The starting design is an 83-residue minibinder that lies edge to edge with a strand of its target, a DUF98 domain-containing protein from Acidilobus.

Target: MPAYLLSPPDALRELERRSSIELVIPGSTASEELSIAGKSLRLVSGQPSSDQIGVERLYLTAPRSVLHLDRHLLARYAQETTETGIEFMFIYANTGDLLVLEGERYRVSIPRVRASMIFHTHPEGACGLSGKDIESALDLLTEGGLASGSVTKSCAALVYRVGVVNEDEYLSFKSGKAVSYRTLRIERVGL

Starting design: ERLILLISARDDDDDDDDDDRFRIKIISSDGEIAVYEVELPDEDSVEEKRFGDVTLVFKALDDNTMELTITRNGKPIILRFDN

Co-folded model of the target and the binder:
Amino acid sequence: MPAYLLSPPDALRELERRSSIELVIPGSTASEELSIAGKSLRLVSGQPSSDQIGVERLYLTAPRSVLHLDRHLLARYAQETTETGIEFMFIYANTGDLLVLEGERYRVSIPRVRASMIFHTHPEGACGLSGKDIESALDLLTEGGLASGSVTKSCAALVYRVGVVNEDEYLSFKSGKAVSYRTLRIERVGL
Amino acid sequence: ERLILLISARDDDDDDDDDDRFRIKIISSDGEIAVYEVELPDEDSVEEKRFGDVTLVFKALDDNTMELTITRNGKPIILRFDN
Repeated sequence: MPAYLLSPPDALRELERRSSIELVIPGSTASEELSIAGKSLRLVSGQPSSDQIGVERLYLTAPRSVLHLDRHLLARYAQETTETGIEFMFIYANTGDLLVLEGERYRVSIPRVRASMIFHTHPEGACGLSGKDIESALDLLTEGGLASGSVTKSCAALVYRVGVVNEDEYLSFKSGKAVSYRTLRIERVGL
Repeated sequence: ERLILLISARDDDDDDDDDDRFRIKIISSDGEIAVYEVELPDEDSVEEKRFGDVTLVFKALDDNTMELTITRNGKPIILRFDN
């Protein structure tokens, strides 16, 4: 399926900044160039080269790459959560900047913000997602976000998408039904 | 180059509502650049602070809503805190 040449964490920002984008469509015999909102979108036929990353692979690798890149920073704040009970929210803005919000014990003011990923810290041993965490993650994913979850020093519990979230999956996931999902994923990963 | 902004919660342990504030640390790969504390502005007032190429704009929208705009290289990040 379509592939981008950009790294996963900055792909959306680069798409907004670039005047032209190339999208490879396997199995197509035609090439097209479209002008959309002052941007050039070039559709090319052929097979992706080894230098290109498939869109599905971008979805799978993006949250893991971010968690790996910032693992020491995340572990430091997760340790503070273990020691104090104060949770920290890591907001990966679409601009590429990172915002870290310090919460309060039992009272957290969660802002409305456009982000690619949002993680928050949990005490050691509490690698999981509450129903409220899942609901917040779904809201982020339907607004274009890629992943959300909780982080301890050794573990992350993730909700992420590998495509556009459809309404049936959103409603089933929100209600807690145990069904097979096409675009939504939940998993735990070691850090 | 990525900047990291640490934003602290408004309430402290003594729970004095008149003393609500935000603490913002701006951190680069070279370490902490600045620490800034802001009390909530009065209704309809705006407070602006600049640190190099970063602009912070605090705006009280009403008694329960504050909007923080962080602008860097002309690109705003808008946070809306409701309570």

All structures and outcomes here come from computation, not experiment.

The binder's strand 1 pairs with target L98, V100 and E102 through the backbones of L3, L5 and I7. Its strands 6 and 7 add packing, while its R2 and R72 form salt bridges with target D70 and D97, respectively. Each round alters the best design so far, the incumbent, and only swaps that improve on it carry forward.

## Round 1: L3M+K75T

Is L3M+K75T likely to harm binding? No, it is predicted to be neutral. On strand 1, M3 keeps the pairing with target L98 and adds a backbone hydrogen bond to D97, but binder R2 and L5 lose some packing. Position 75, on strand 7, only grazes target T95 with either side chain. The starting design stays.

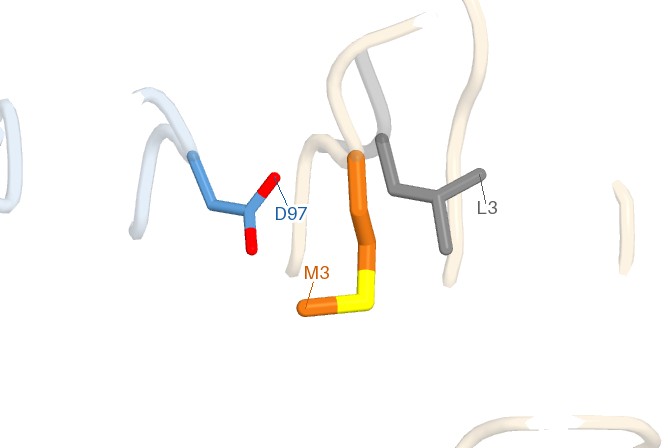
L3M beside target D97, with the old side chain gray, the new one orange and the target's residues blue. Each close-up shows one of several predicted models, with close polar atoms joined by dashes; the discussion ignores those that don't recur across predictions.

## Round 2: A9G+R72E

Does A9G+R72E make the binder stick better? No, predicted binding is worse. G9, on strand 1, trades a glancing contact with target E102 for a backbone hydrogen bond to Y106. On strand 6, E72 puts a negative charge beside target D97, where arginine makes a salt bridge. Repulsion is a plausible cause, though flexible glycine may also loosen its strand.

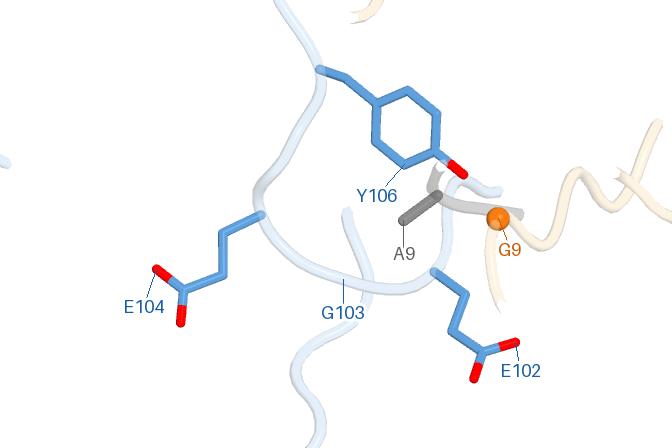
A9G with target E102, G103, E104 and Y106.

## Round 3: D15S

If D15S is made, does binding suffer? No, it is expected to hold steady. Neither residue at this loop position keeps a lasting contact with the target, which probably explains why removing the charge matters so little.

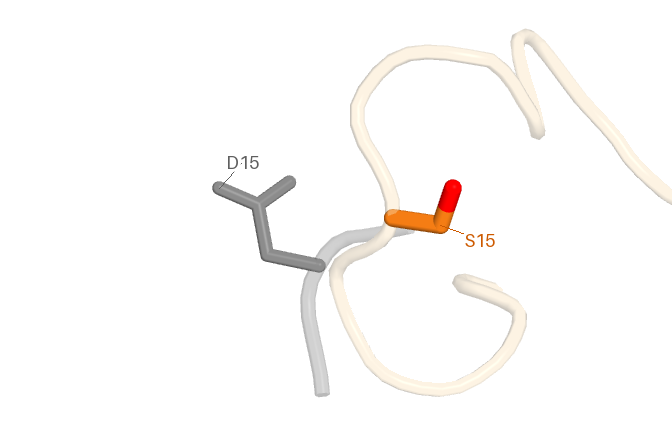
D15S, with the old binder laid onto the new pose and no target residue near enough to draw.

## Round 4: I7K+I77P

Does I7K+I77P show enhanced affinity over the incumbent? No, predicted affinity is greatly diminished, and the variant cannot be placed reliably. In the incumbent, I7 on strand 1 rests against target L101, and I77 on strand 7 against target A93 and T95. Lysine would bring charge into a greasy contact and proline could distort a strand, so either may be responsible.

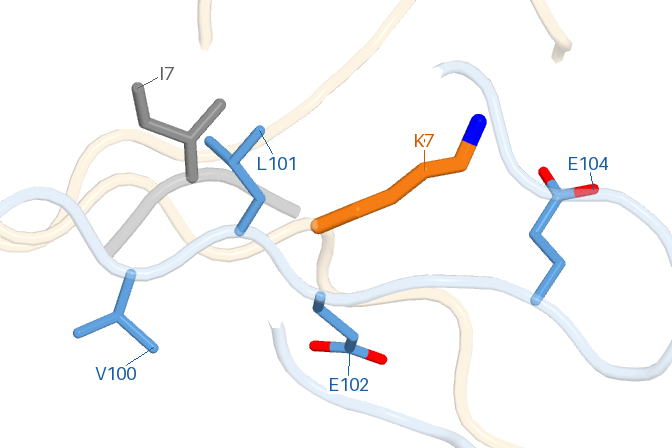
I7K, laid onto the earlier design's pose, with target V100, L101, E102 and E104.

## Round 5: S8R+A9P

Is S8R+A9P a favourable change for binding? It is computed to be neither favourable nor harmful. On strand 1, serine's hydrogen bond to target E102 gives way to arginine's salt bridge, while P9, like alanine, only brushes that glutamate. One polar contact may simply stand in for another.

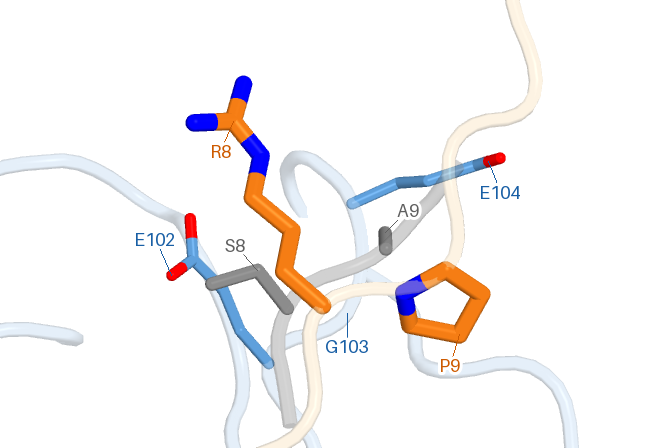
S8R+A9P with target E102, G103 and E104.

## Round 6: R2E+K75Y

Is R2E+K75Y likely to be harmful? Yes, predicted binding is weaker, and no dependable bound arrangement emerges. The incumbent's loop residue R2 bridges to target D70 and leans on L98, so glutamate would set acid against acid. That may explain the loss, though the bulky tyrosine on strand 7, near target T95, could contribute.

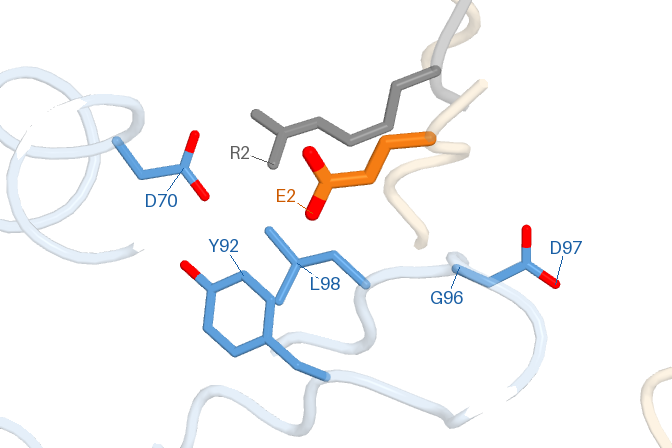
R2E with target D70, Y92, G96, D97 and L98.

## Round 7: L3N

Does L3N help the binder stick? Yes, it improves predicted binding and gives a new incumbent. N3 retains strand 1's pairing with target L98 and adds a backbone hydrogen bond to D97. Methionine makes that bond in round 1 without a net gain, so the bond alone may not be the reason. A small polar side chain perhaps suits this acidic neighbour better.

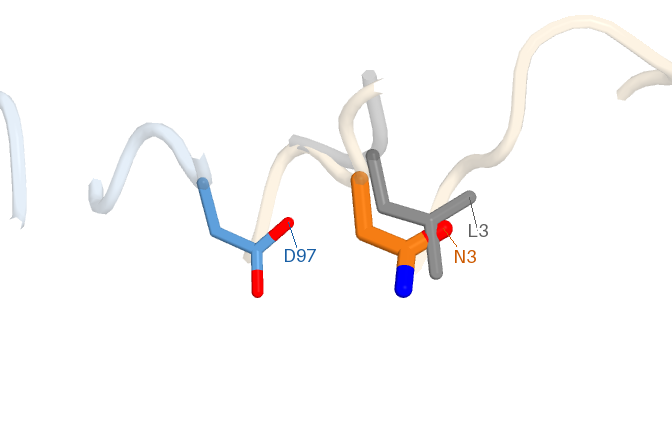
L3N beside target D97.

## Round 8: D20W+N83E

Would binding suffer with D20W+N83E? Yes, it is predicted to. Both swaps are in loops. W20 loses aspartate's faint contact with target Y106, and E83 skims only target R107 where asparagine also reaches Y106. Binder I77 comes away from target V113 too, but these small changes do not clearly explain the result.

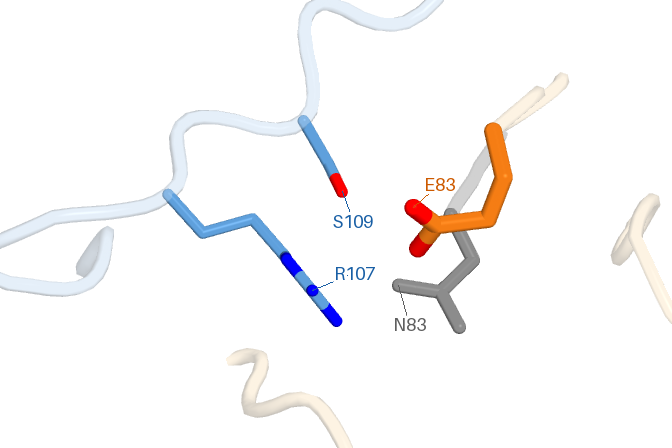
N83E near target R107 and S109, with the old binder laid onto the new pose.

## Round 9: S8R

Does S8R alone enhance affinity over the incumbent? No, computed affinity falls sharply. R8 still lies against target E102 and adds a salt bridge, but the binder shifts. Strand 7 gains some contacts and loses another, and N3 loses its backbone bond to target D97. The same swap is tolerated in round 5, alongside P9 and L3, so its effect appears to depend on context.

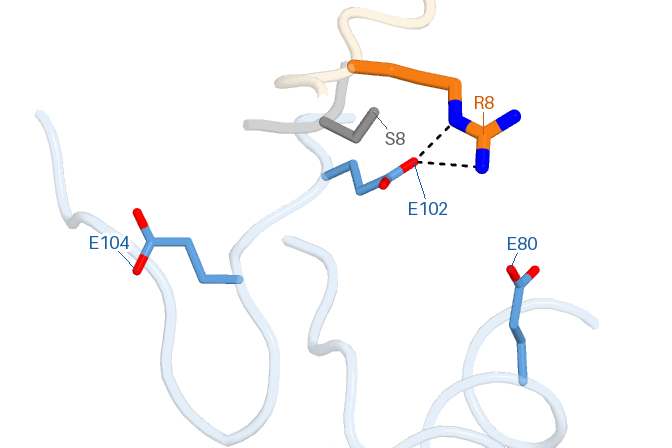
S8R with target E80, E102 and E104.

## Round 10: L5I+D82E

Is L5I+D82E favourable for binding? Yes, the predicted gain is large, and both swaps join the incumbent. I5 preserves strand 1's pairing with target L98 and V100 and its contact with L99. On strand 7, D82 pairs with target V108 and hydrogen-bonds to S109, whereas E82 pairs with R107. Binder N3 also engages target D97 more fully, and binder F22 meets Y106, though I4 and I77 lose some packing.

Isoleucine's branched side chain favours strands, and the altered pairing may seat strand 7 better, but neither swap is tested alone.

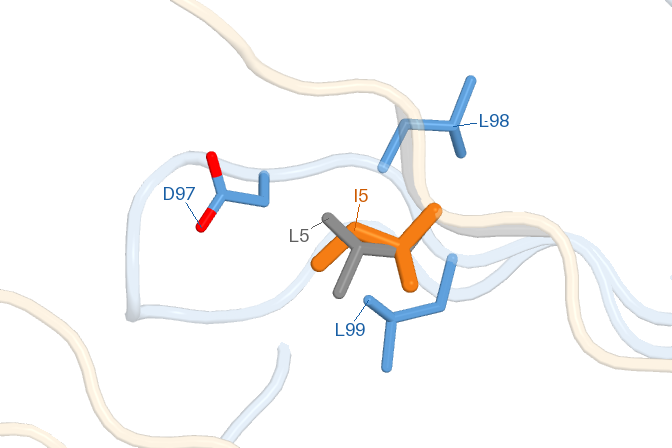
L5I with target D97, L98 and L99.

## Round 11: I5M+E82D

Is I5M+E82D likely to hurt binding? Yes, the predicted loss is large. M5 keeps the strand pairing and touches target D97 as well as L99. D82 loses the backbone bond to target R107, and binder A9, D11 and F22 lose their packing around target R105 and Y106. This fits a role for E82, but the simultaneous loss of isoleucine leaves the cause open.

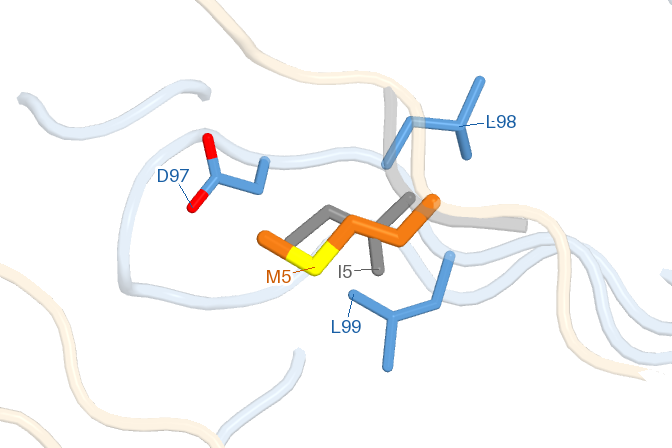
I5M with target D97, L98 and L99.

## Round 12: D20K+F81W

Does D20K+F81W tighten the binder's hold? No, modelled binding is far worse. On strand 7, F81 nestles against target Y106 and V108, while the larger tryptophan meets L101 instead. In the loop, K20 loses a marginal contact with target Y106. Binder K75 and I77 also lose packing, suggesting that the bigger ring unsettles strand 7, although lysine may share the blame.

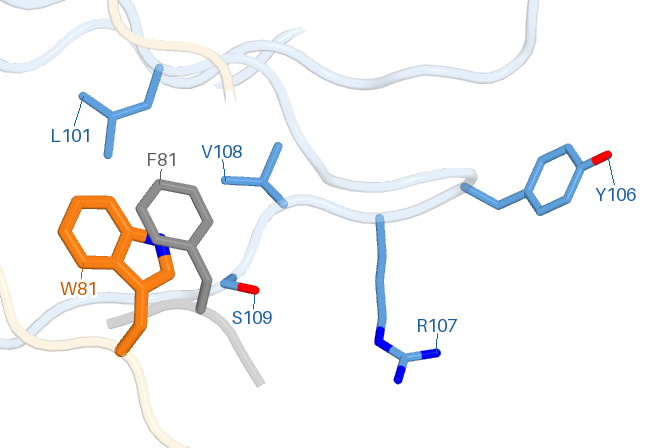
F81W with target L101, Y106, R107, V108 and S109.

## Round 13: L6P

If L6P is made, does binding suffer? Yes, it is predicted to suffer badly, leaving the binder's placement uncertain. L6 sits against target V100, between two residues that pair strand 1 with the target. Proline lacks a backbone amide hydrogen and restricts the chain's shape, so it probably disrupts this central stretch.

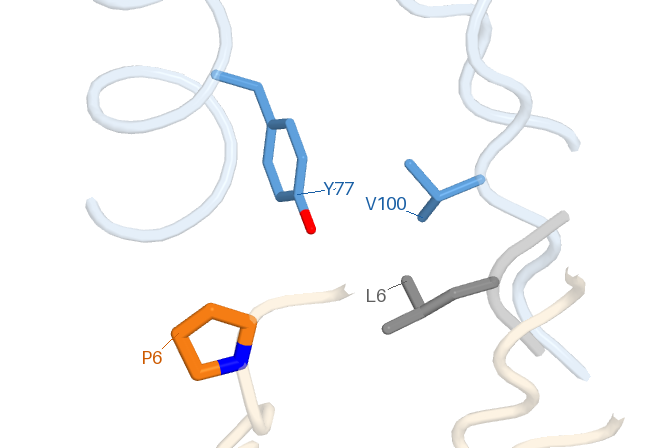
L6P, laid onto the earlier design's pose, with target Y77 and V100.

## Round 14: K75R

Does K75R raise affinity above the incumbent's? No, predicted affinity is comparable, so lysine stays. Arginine keeps strand 7's contact with target T95 and adds a hydrogen bond to the backbone of target G38. That bond may do little more than replace one with water.

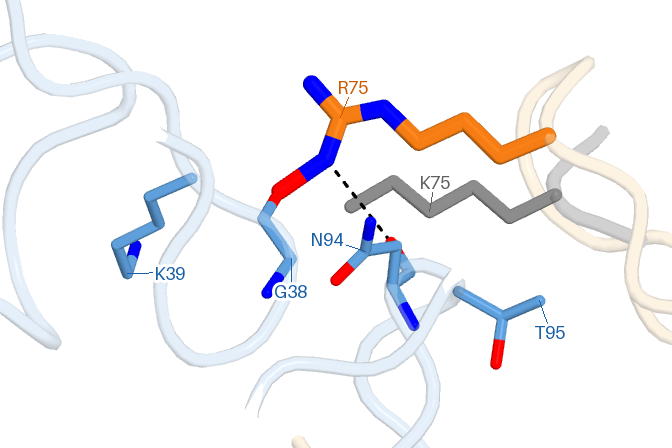
K75R with target G38, K39, N94 and T95.

## Round 15: A9V+P76S

Is A9V+P76S a favourable change? Yes, predicted binding improves, and both swaps carry forward. V9 offers target Y106 a larger nonpolar surface than alanine does. On strand 7, S76 exchanges proline's contact with target R114 for a backbone hydrogen bond to N94. Binder M66 reaches Y106 and K75 reaches N94, while F22 leaves Y106 and D11 loses its salt bridge to target R105. Better packing, a freer backbone or both could account for the gain.

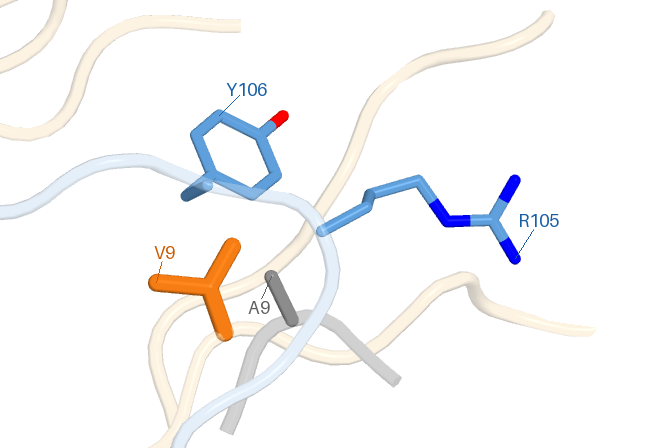
A9V with target R105 and Y106.

## Round 16: I4V+R72N

Is I4V+R72N likely to damage binding? No, it is expected to be neutral. On strand 1, V4 settles against target L98, which isoleucine only grazes. N72 keeps the contact with target T95 and replaces the salt bridge to D97 with a hydrogen bond. Together with round 2, this suggests that D97 accepts a neutral partner more readily than an acid.

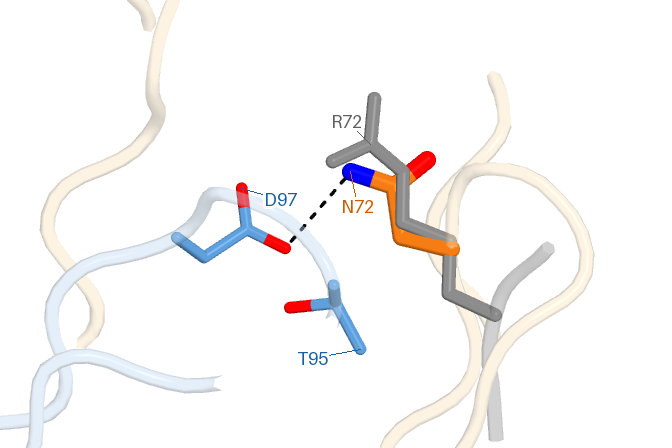
R72N with target T95 and D97.

## Round 17: E1Q+N83P

Does E1Q+N83P make the binder stick better? No, predicted binding stays roughly where it is. Q1 gains a light touch on target D97, and P83 rests on target Y106 as asparagine does. Proline is probably tolerated because this terminal position lies beyond the paired strand.

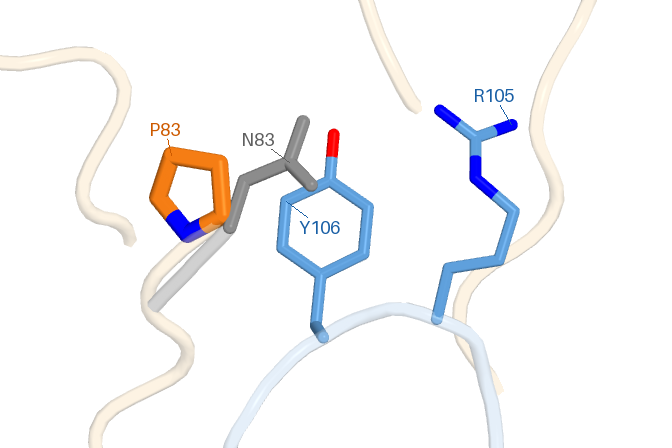
N83P with target R105 and Y106.

## What the target wants

The best design comes from round 15. It carries L3N+L5I+A9V+P76S+D82E and is predicted to bind far better than the start, with a confidently modelled interface.

Final design: ERNIILISVRDDDDDDDDDDRFRIKIISSDGEIAVYEVELPDEDSVEEKRFGDVTLVFKALDDNTMELTITRNGKSIILRFEN

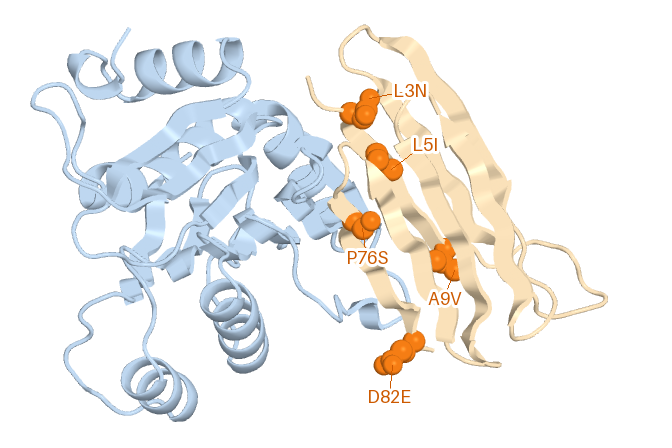
The whole final complex, with the target pale blue, the binder pale orange and side chains that differ from the start as orange spheres.

The predictions favour a binder that pairs backbones along two edges: binder positions 3, 5 and 7 with target L98, V100 and E102, and binder positions 80 and 82 with target S109 and R107. Nonpolar side chains at binder 5, 7, 70 and 79 cover target L99 and L101, while binder V9, M66 and F81 gather around Y106. Near target D70 and D97, the preferred partners are arginine at 2, asparagine at 3 and a hydrogen-bond donor at 72. I5 with E82, and V9 with S76, are supported only as pairs.

The predictions disfavour proline in the middle of strand 1's paired stretch, and a new salt bridge at 8 if it displaces the binder. Paired swaps also caution, less conclusively, against acids at 2 or 72, lysine at 7, proline at 77 and tryptophan at 81.